# Side-chain changes in an antibody Fv against ICEBs1 excisionase

The target was ICEBs1 excisionase: MVSTELFIKAAEIAKVMGKSKSYGYKIVRELNKELAQKGYMIVEGQTNRQYFYERFYGLIPAKGDD

The starting Fv, with its heavy chain (HC) and light chain (LC) each numbered sequentially: VH: QVQLQESGPGLVKPSETLSLTCTVSGGSISFRRHDWGWIRQPPGKGLEWIGSILHDGIANYNPSLKSRVTISVDTSKNQFSLKMNSMTAADTAVYYCARLRMVLDEGEPLDLLYYFDYWGQGTLVTVSS VL: QSALTQPPSVSGAPGQRVAISCTGSSANIGGGDAVHWYQQLPRTAPKLLIYGNNKRPSGVPDRFSGSQSGTSASLVITGLQPEDEADYFCQSYDFITSSLVFGTGTKVTVL

Predicted complex (target, then binder):
């Protein structure tokens, strides 16, 4: 069985977006502010992997999207 | 096509609370791909973002206004609302609701885009005794 | 108090070219956040004109174009027409304040 990582680090986000590592940290900070409102545990320097890919329109082709 | 319409009182007394509602038609506020925002424009002046909300209640606020602003959503009525406490004359403005897109552009590098694609007509709120 | 700086006004005769600058900082435009533009005709709500620095929504004429470089962006109107007389606002995202920030606005006058 292979498990999917629950978290994504700022450096991986930066790589996905083709941006600087500093930009990746900005994204992590913004997403973690939202996740904290939902009661999620926040770990500095990383954020929820599924939330990152789902929150931004266009990162993952939407299933059944209009 | 999505349409947004602001409703609420046009006159508010100083120190009282503004309460506005935006009714969305032609689309669902429950659709997770869009945020819903409030923007204001004092007469003859520029635009100021107040805050935005996602369908599940996640809200983001302009830090300069955060202490007195609450945005909420009612998905059963396809509406979202603004409450702003402690109104003063400086808060006299046209208040707009708008749909906020939060998308990644497909280019290289991927750009994160935050922009308003549909706007309500606006409602003037005057703060006066 | 983050606002993007725009000239208060620009003017041109019909058929001419006008350009509107939008100047930010490393916290917003210079940090890689895209710039969007809105047209506000007299007594109307703003309308999306340009998004993602240089993309036009359906129905926006190709005489409107946008660009971004460094901490600044520009909206250019070629073939200026009387109906282009409006206020124009740029907008970006500021990562320091976690805020959507608008430009100070530019009134375009057609002579």

All structures and effects described here were computed from models of the interface, and none was measured.

## CDR-L3 and the target helix around Ile27

Trial 1 put arginine in place of LC Phe95, whose ring lay against target Tyr23, Lys26, Ile27 and Glu30 while its backbone hydrogen-bonded to Arg29. For predicted binding, the change was very harmful. No reliable bound arrangement emerged. Probably a flexible cation could not replace the ring on this partly nonpolar surface, especially beside target Lys26 and Arg29.

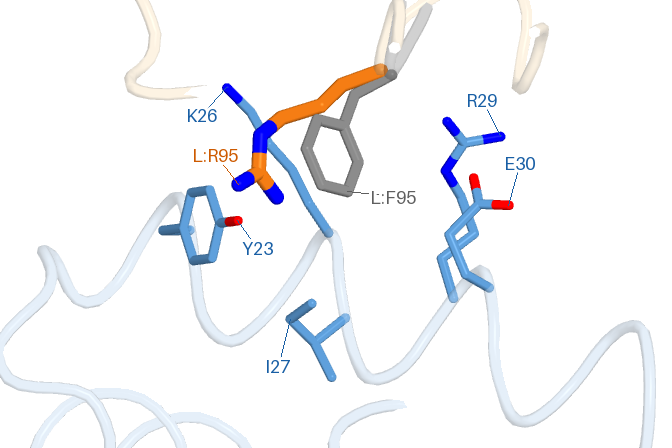
Arginine (orange) in place of LC Phe95 (gray), overlaid on the earlier pose, with target Tyr23, Lys26, Ile27, Arg29 and Glu30 (blue). The close-ups each come from a single predicted structure, whose polar contacts are dashed; a bond that most other predictions lack is treated as absent in the text.

Trial 2 tried methionine in place of the same LC Phe95. The modelled interaction suffered. The variant's placement was uncertain, but the smaller penalty suggested that nonpolar character supplied part of what the site needed, and a broad ring supplied more.

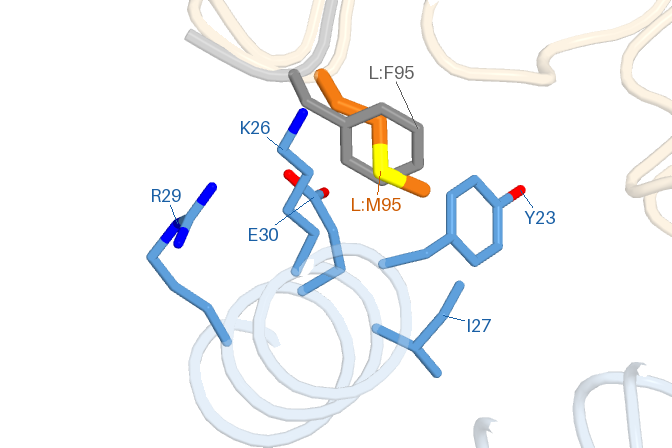
Methionine in place of LC Phe95, with target Tyr23, Lys26, Ile27, Arg29 and Glu30.

Trial 3 combined tryptophan in place of LC Phe95, lysine in place of HC Arg33, and valine in place of both HC Met102 and HC Leu104. HC Arg33 had rested on target Tyr57. HC Met102 had touched target Arg55 and Phe56, HC Leu104 had touched target Phe56 and Leu59, and both had made backbone hydrogen bonds to the Tyr57 backbone.

With these changes, the binder was predicted to hold the target more firmly, and it became the current lead. The HC contacts persisted, and tryptophan covered the same helical patch, although this model lacked the bond to target Arg29. The larger ring may have buried more surface, but no single change could be credited.

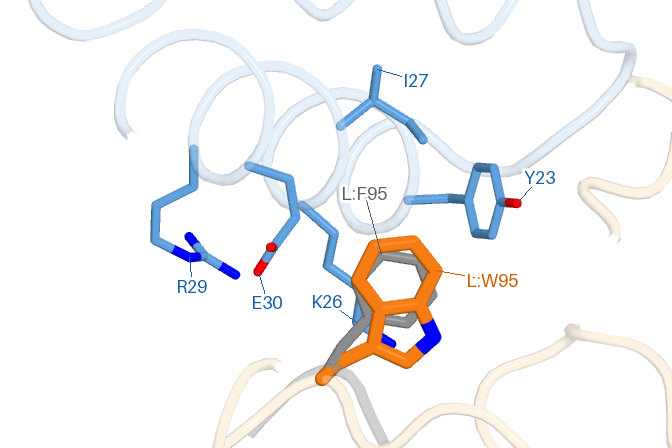
Tryptophan in place of LC Phe95, with target Tyr23, Lys26, Ile27, Arg29 and Glu30.

## CDR-H2 and target Glu34 to Lys38

Trial 4 put isoleucine in place of HC Asp56, which formed a salt bridge with target Lys38. The computed effect on binding was detrimental. Isoleucine reached that lysine only through a backbone hydrogen bond, and a new bond from the LC Gly31 backbone to target Lys26 apparently did not make up for the lost charge pair.

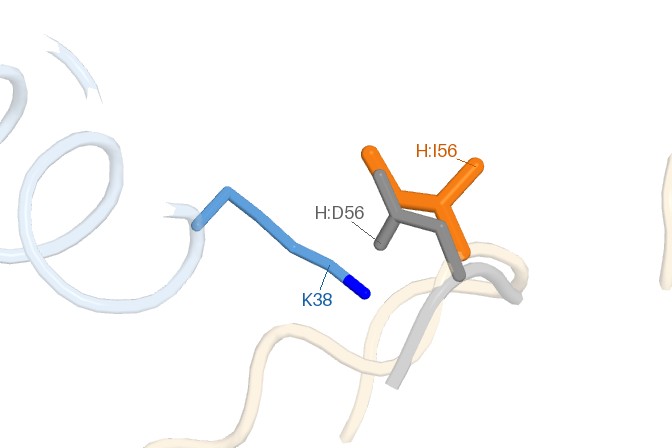
Isoleucine in place of HC Asp56, with target Lys38.

Trial 5 introduced tyrosine in place of HC Asp56, histidine in place of HC Asn60, threonine in place of HC Leu112 and glutamine in place of LC Ser98. Their target partners had been, respectively, Lys38, Glu34, Phe56, and the pair Glu30 and Lys33. The set was predicted to be very harmful to binding. No dependable pose was found. Losing the salt bridge probably contributed, but the other changes could not be judged separately.

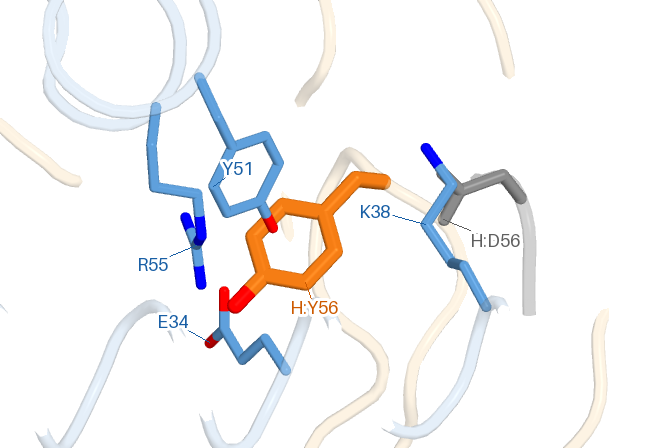
Tyrosine in place of HC Asp56, overlaid on the earlier pose, with target Glu34, Lys38, Tyr51 and Arg55.

## CDR-H3 and the target loops

Trial 6 put tyrosine in place of HC Val102, which sat against target Arg55 and Phe56 and paired with the Tyr57 backbone. The modelled interaction suffered badly. Tyrosine kept the side-chain contacts, but target Tyr57 lost its backbone bonds to HC positions 102 and 104 and its contact with HC Val103. Since methionine and valine had both fitted, the rigid, bulky ring probably pried the backbones apart.

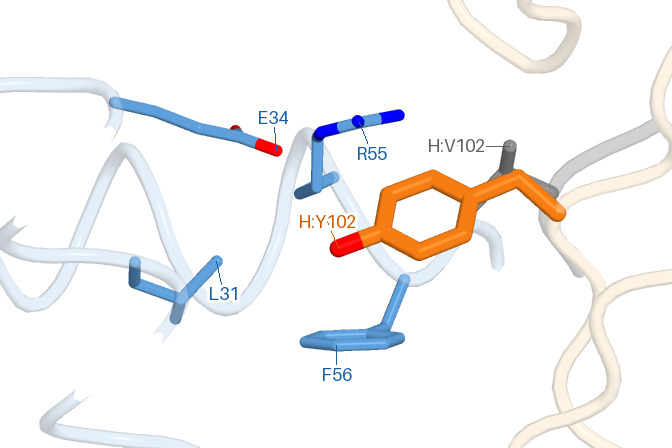
Tyrosine in place of HC Val102, with target Leu31, Glu34, Arg55 and Phe56.

Trial 7 tried tyrosine in place of HC Asp111, the salt-bridge partner of target Lys19. The binder was predicted to hold the target less firmly. Tyrosine only grazed the lysine, while HC Phe31 picked up a contact with target Gly64. Again, a charge pair seemed worth more than an incidental contact elsewhere.

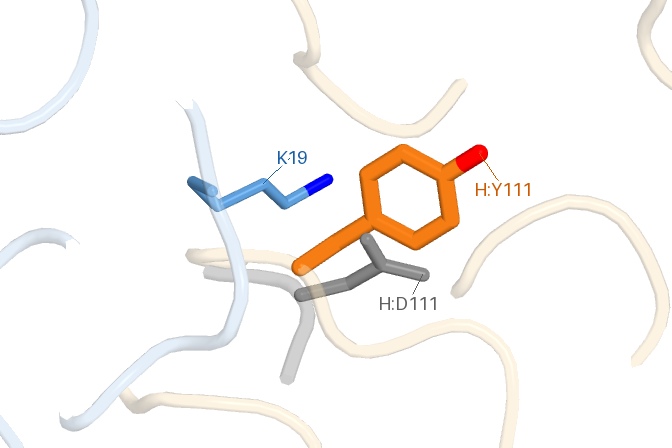
Tyrosine in place of HC Asp111, with target Lys19.

Trial 8 brought arginine in place of HC Ile58, aspartate in place of HC Val102, and glutamate in place of both HC Val104 and HC Tyr114. The isoleucine had lain against target Glu34 and Lys38, the valines had held the target loop around Phe56, and the tyrosine had just brushed Phe56. The computed effect was strongly detrimental. The complex could not be modelled with confidence, plausibly because carboxylates would have had to shed water against a nonpolar surface.

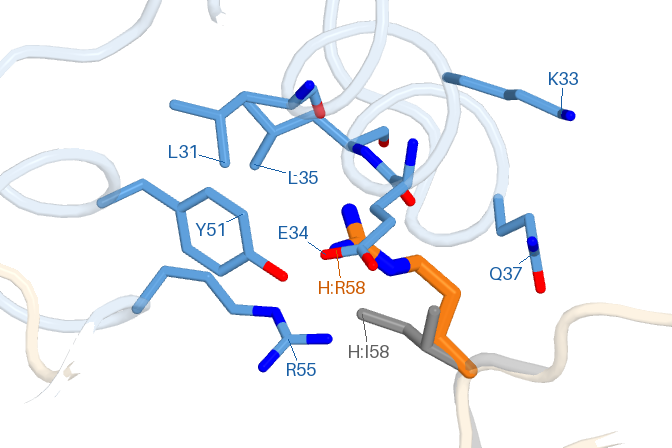
Arginine in place of HC Ile58, overlaid on the earlier pose, with target residues including Glu34, Gln37, Tyr51 and Arg55.

Trial 9 put arginine in place of HC Glu106, which had no consistent target contact. For predicted binding, this was beneficial, and the variant became the current lead. Arginine hydrogen-bonded to the backbone of target Gly58 and Leu59 and leaned on Pro61, while HC Val104 gained contact with target Gly58. The likely reason was that its long side chain could donate hydrogen bonds to exposed carbonyls, which glutamate could not.

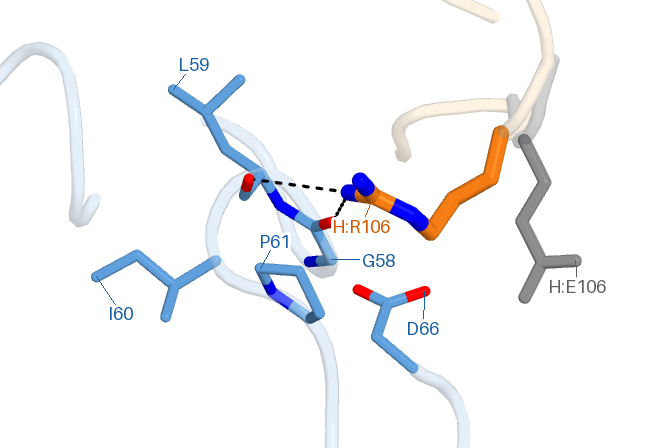
Arginine in place of HC Glu106, with target Gly58, Leu59, Ile60, Pro61 and Asp66.

## The helical face from target Tyr23 to Lys38

Trial 10 repeated isoleucine in place of HC Asp56, which still paired with target Lys38 in the current lead. The modelled interaction suffered again. As before, a backbone hydrogen bond replaced the salt bridge, strengthening the inference that the negative charge mattered.

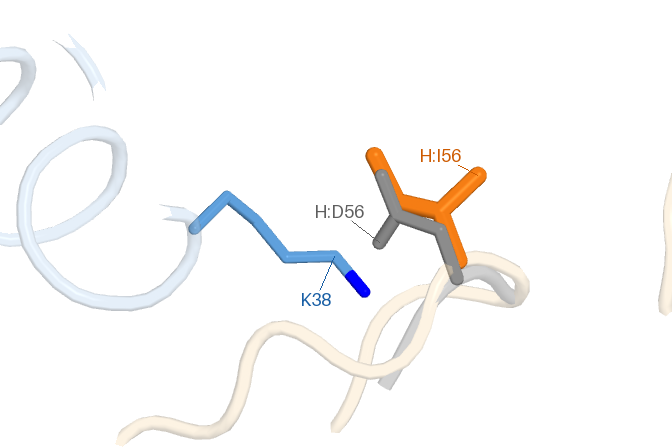
Isoleucine in place of HC Asp56, with target Lys38.

Trial 11 combined alanine in place of HC Lys33, aspartate in place of HC Asn60, and phenylalanine in place of both LC Tyr93 and LC Trp95. The lysine had touched target Tyr57, the asparagine and tyrosine had hydrogen-bonded to target Glu34 and Glu30 respectively, and the tryptophan had covered the patch around target Ile27.

The binder was predicted to hold the target far less firmly. It adopted a different pose, with HC Ala33 on target Gly64, HC Asp60 salt-bridged to target Arg29 and Lys33, and LC Phe93 and Phe95 on target Lys26 and Ser22. Removing hydrogen-bond donors from both glutamates, and setting a negative charge beside one, may have undermined the original arrangement.

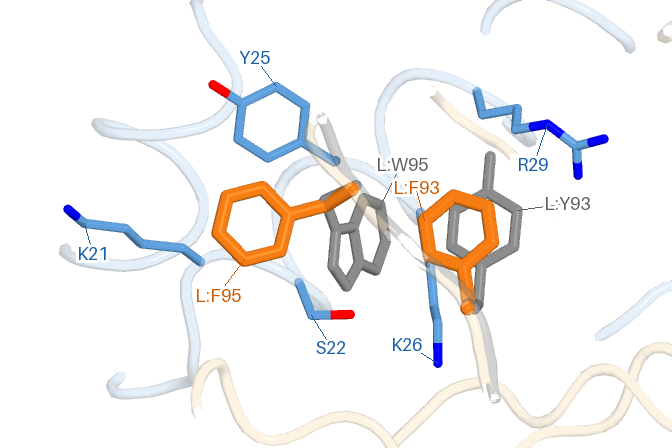
Phenylalanine in place of LC Trp95 and LC Tyr93, the old binder overlaid on the new pose, with target Lys21, Ser22, Tyr25, Lys26 and Arg29.

## CDR-H1 and CDR-H3 around target Met17, Phe56 and Tyr57

Trial 12 used methionine in place of HC Lys33, glutamine in place of HC Arg106, and phenylalanine in place of both HC Leu112 and HC Tyr114. On the target, the lysine had touched Tyr57, the arginine Gly58, Leu59 and Pro61, and the leucine Met17 and Phe56, which the tyrosine also skimmed. The computed effect was strongly detrimental. No trustworthy pose remained. Shortening the arginine and crowding the leucine's site were both possible causes.

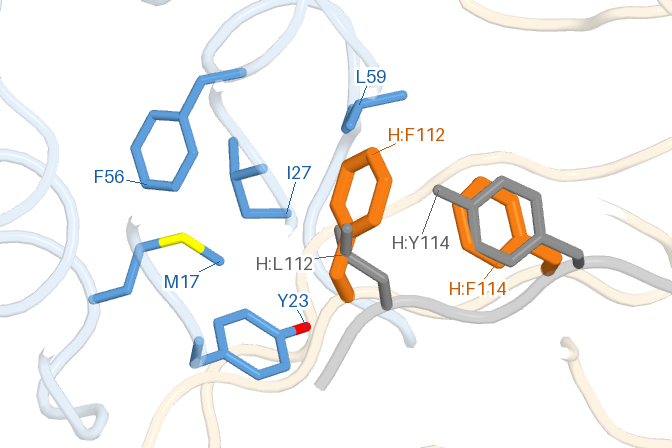
Phenylalanine in place of HC Leu112 and HC Tyr114, with target Met17, Tyr23, Ile27, Phe56 and Leu59.

Trial 13 put tyrosine in place of HC His34, which made no lasting contact with the target. For predicted binding, the change was essentially inconsequential, and it was not kept. Tyrosine did not engage the target either, which probably explained the tolerance.

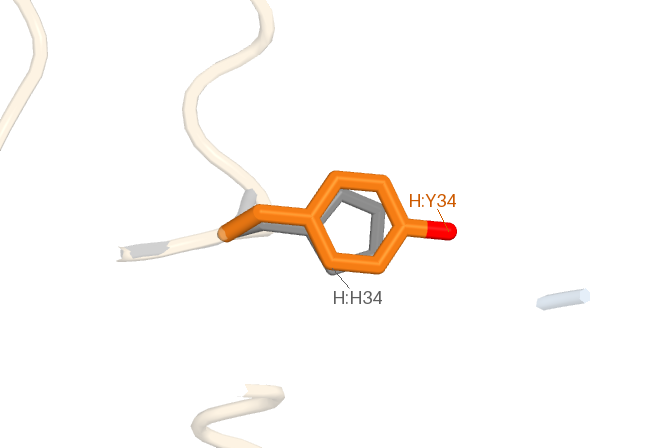
Tyrosine in place of HC His34, with no target residue near enough to draw.

Trial 14 tried tyrosine in place of HC Arg101, another residue without a regular target partner. The modelled interaction suffered. Tyrosine also found no partner, so the contacts did not explain the result.

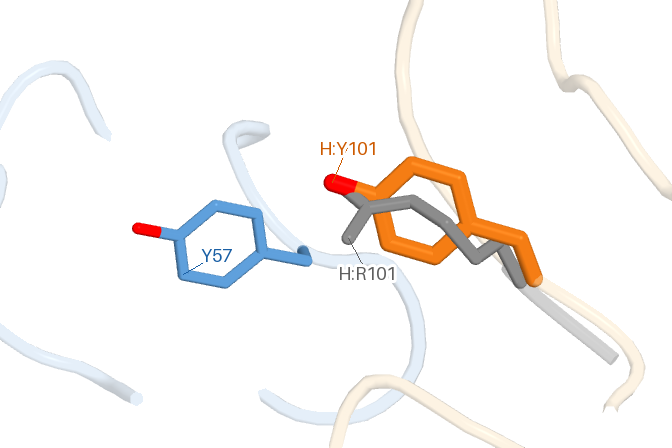
Tyrosine in place of HC Arg101, with target Tyr57.

Trial 15 put isoleucine in place of HC Leu110, which lay against target Met17 and shared a backbone hydrogen bond with it. The binder was predicted to hold the target about as firmly, and the current lead stood. Isoleucine preserved both interactions and also touched target Leu59. Either isomer seemed able to fill the space without disturbing the backbone.

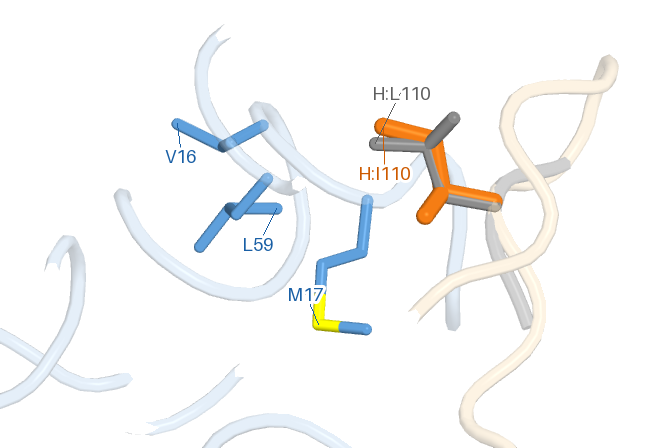
Isoleucine in place of HC Leu110, with target Val16, Met17 and Leu59.

## Contacts across the target's helices and Phe56 loop

Trial 16 combined proline in place of HC Asp35, isoleucine in place of HC Asp56, leucine in place of HC Val104 and aspartate in place of HC Arg106. The original aspartates had formed salt bridges with target Arg55 and Lys38, while the valine and arginine had held the target loop from Phe56 to Pro61. For predicted binding, the combination was very harmful. It gave no reliable pose. Leucine had fitted in the starting design, so the lost salt bridges and charge reversal were likelier causes.

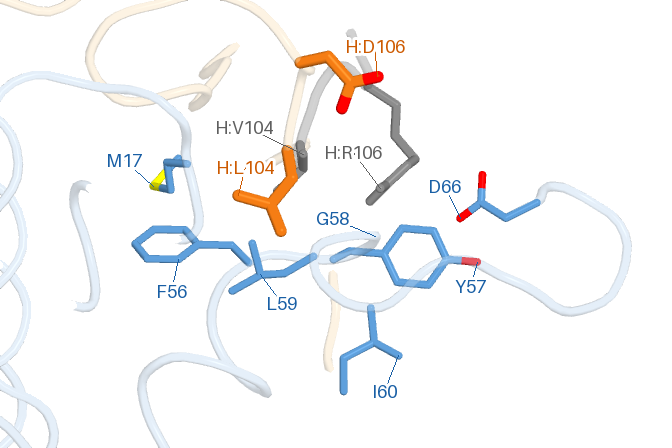
Leucine in place of HC Val104 and aspartate in place of HC Arg106, overlaid on the earlier pose, with target residues including Phe56 to Ile60.

Trial 17 introduced threonine in place of HC Ala59, aspartate in place of HC Arg106, arginine in place of LC Trp95 and proline in place of LC Ile96. The alanine's backbone had bonded to target Gln37, and HC Arg106 to target Gly58 and Leu59. The tryptophan had covered its helical patch and bonded through its backbone to target Arg29, which the isoleucine lightly touched. The modelled interaction suffered severely. The binder could not be placed confidently. Arginine at LC position 95 had already been damaging alone and probably contributed here.

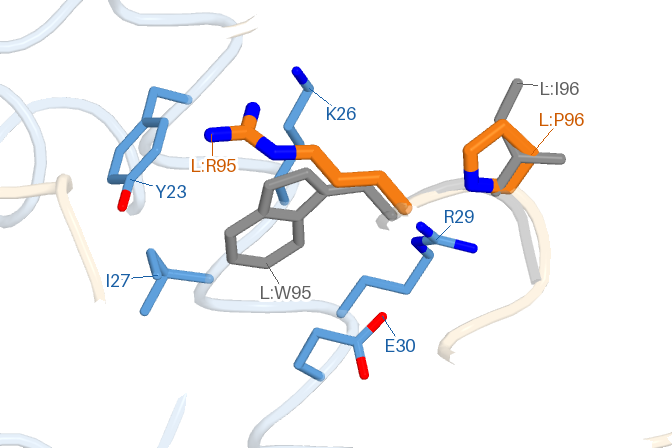
Arginine in place of LC Trp95 and proline in place of LC Ile96, overlaid on the earlier pose, with target Tyr23, Lys26, Ile27, Arg29 and Glu30.

Trial 18 brought lysine in place of HC Asn60, tyrosine in place of HC Val102, tryptophan in place of LC Ile96 and glutamine in place of LC Ser98. The asparagine had bonded to target Glu34 and the serine to target Glu30 and Lys33, while the valine had engaged target Phe56 and Tyr57 and the isoleucine had grazed Arg29. The computed effect was strongly detrimental. No convincing complex emerged. The tyrosine, costly alone in trial 6, was a likely contributor.

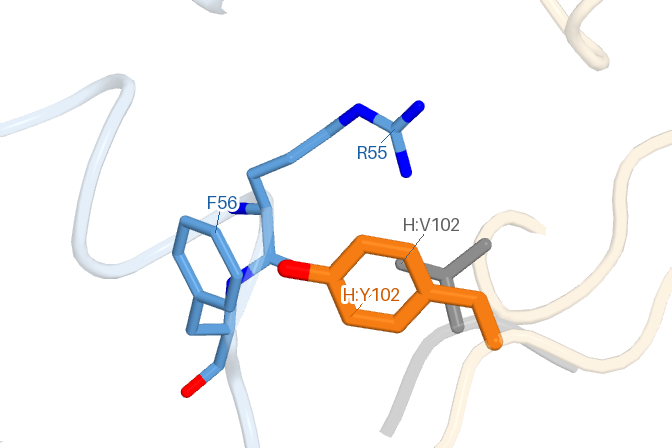
Tyrosine in place of HC Val102, with target Arg55 and Phe56.

## The whole interface

The best design came from trial 9 and carried HC Lys33, Val102, Val104 and Arg106 together with LC Trp95. It was predicted to bind far better than the start, with moderate confidence in the modelled interface.

Its sequences were: VH: QVQLQESGPGLVKPSETLSLTCTVSGGSISFRKHDWGWIRQPPGKGLEWIGSILHDGIANYNPSLKSRVTISVDTSKNQFSLKMNSMTAADTAVYYCARLRVVVDRGEPLDLLYYFDYWGQGTLVTVSS VL: QSALTQPPSVSGAPGQRVAISCTGSSANIGGGDAVHWYQQLPRTAPKLLIYGNNKRPSGVPDRFSGSQSGTSASLVITGLQPEDEADYFCQSYDWITSSLVFGTGTKVTVL

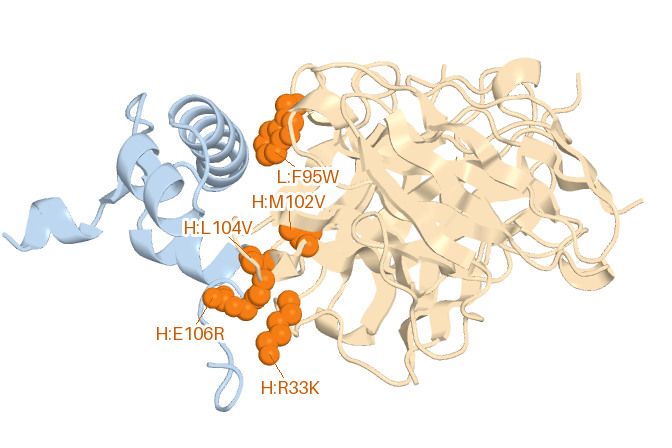
The final complex, with the target pale blue, the binder pale orange and side chains that differ from the start as orange spheres.

The predictions favored a large aromatic residue at LC position 95, against target Tyr23, Lys26, Ile27 and Glu30. They also favored nonpolar side chains of modest bulk at HC positions 102 and 104, which allowed backbone pairing with target Tyr57, and arginine at HC position 106 to reach the loop backbone beyond it. Leucine or isoleucine served at HC position 110 beside target Met17.

Around that core, they favored HC Asp56 and Asp111 opposite target Lys38 and Lys19. The best design also kept the HC Asp35 salt bridge, the nonpolar contacts of HC Leu112, and hydrogen bonds from HC Asn60, LC Tyr93 and LC Ser98, though none of these was tested alone. The models argued against losing the ring at LC position 95, trading either lysine-binding aspartate for an uncharged side chain, putting tyrosine at HC position 101 or 102, and, less certainly, placing acids along the target's Phe56 loop.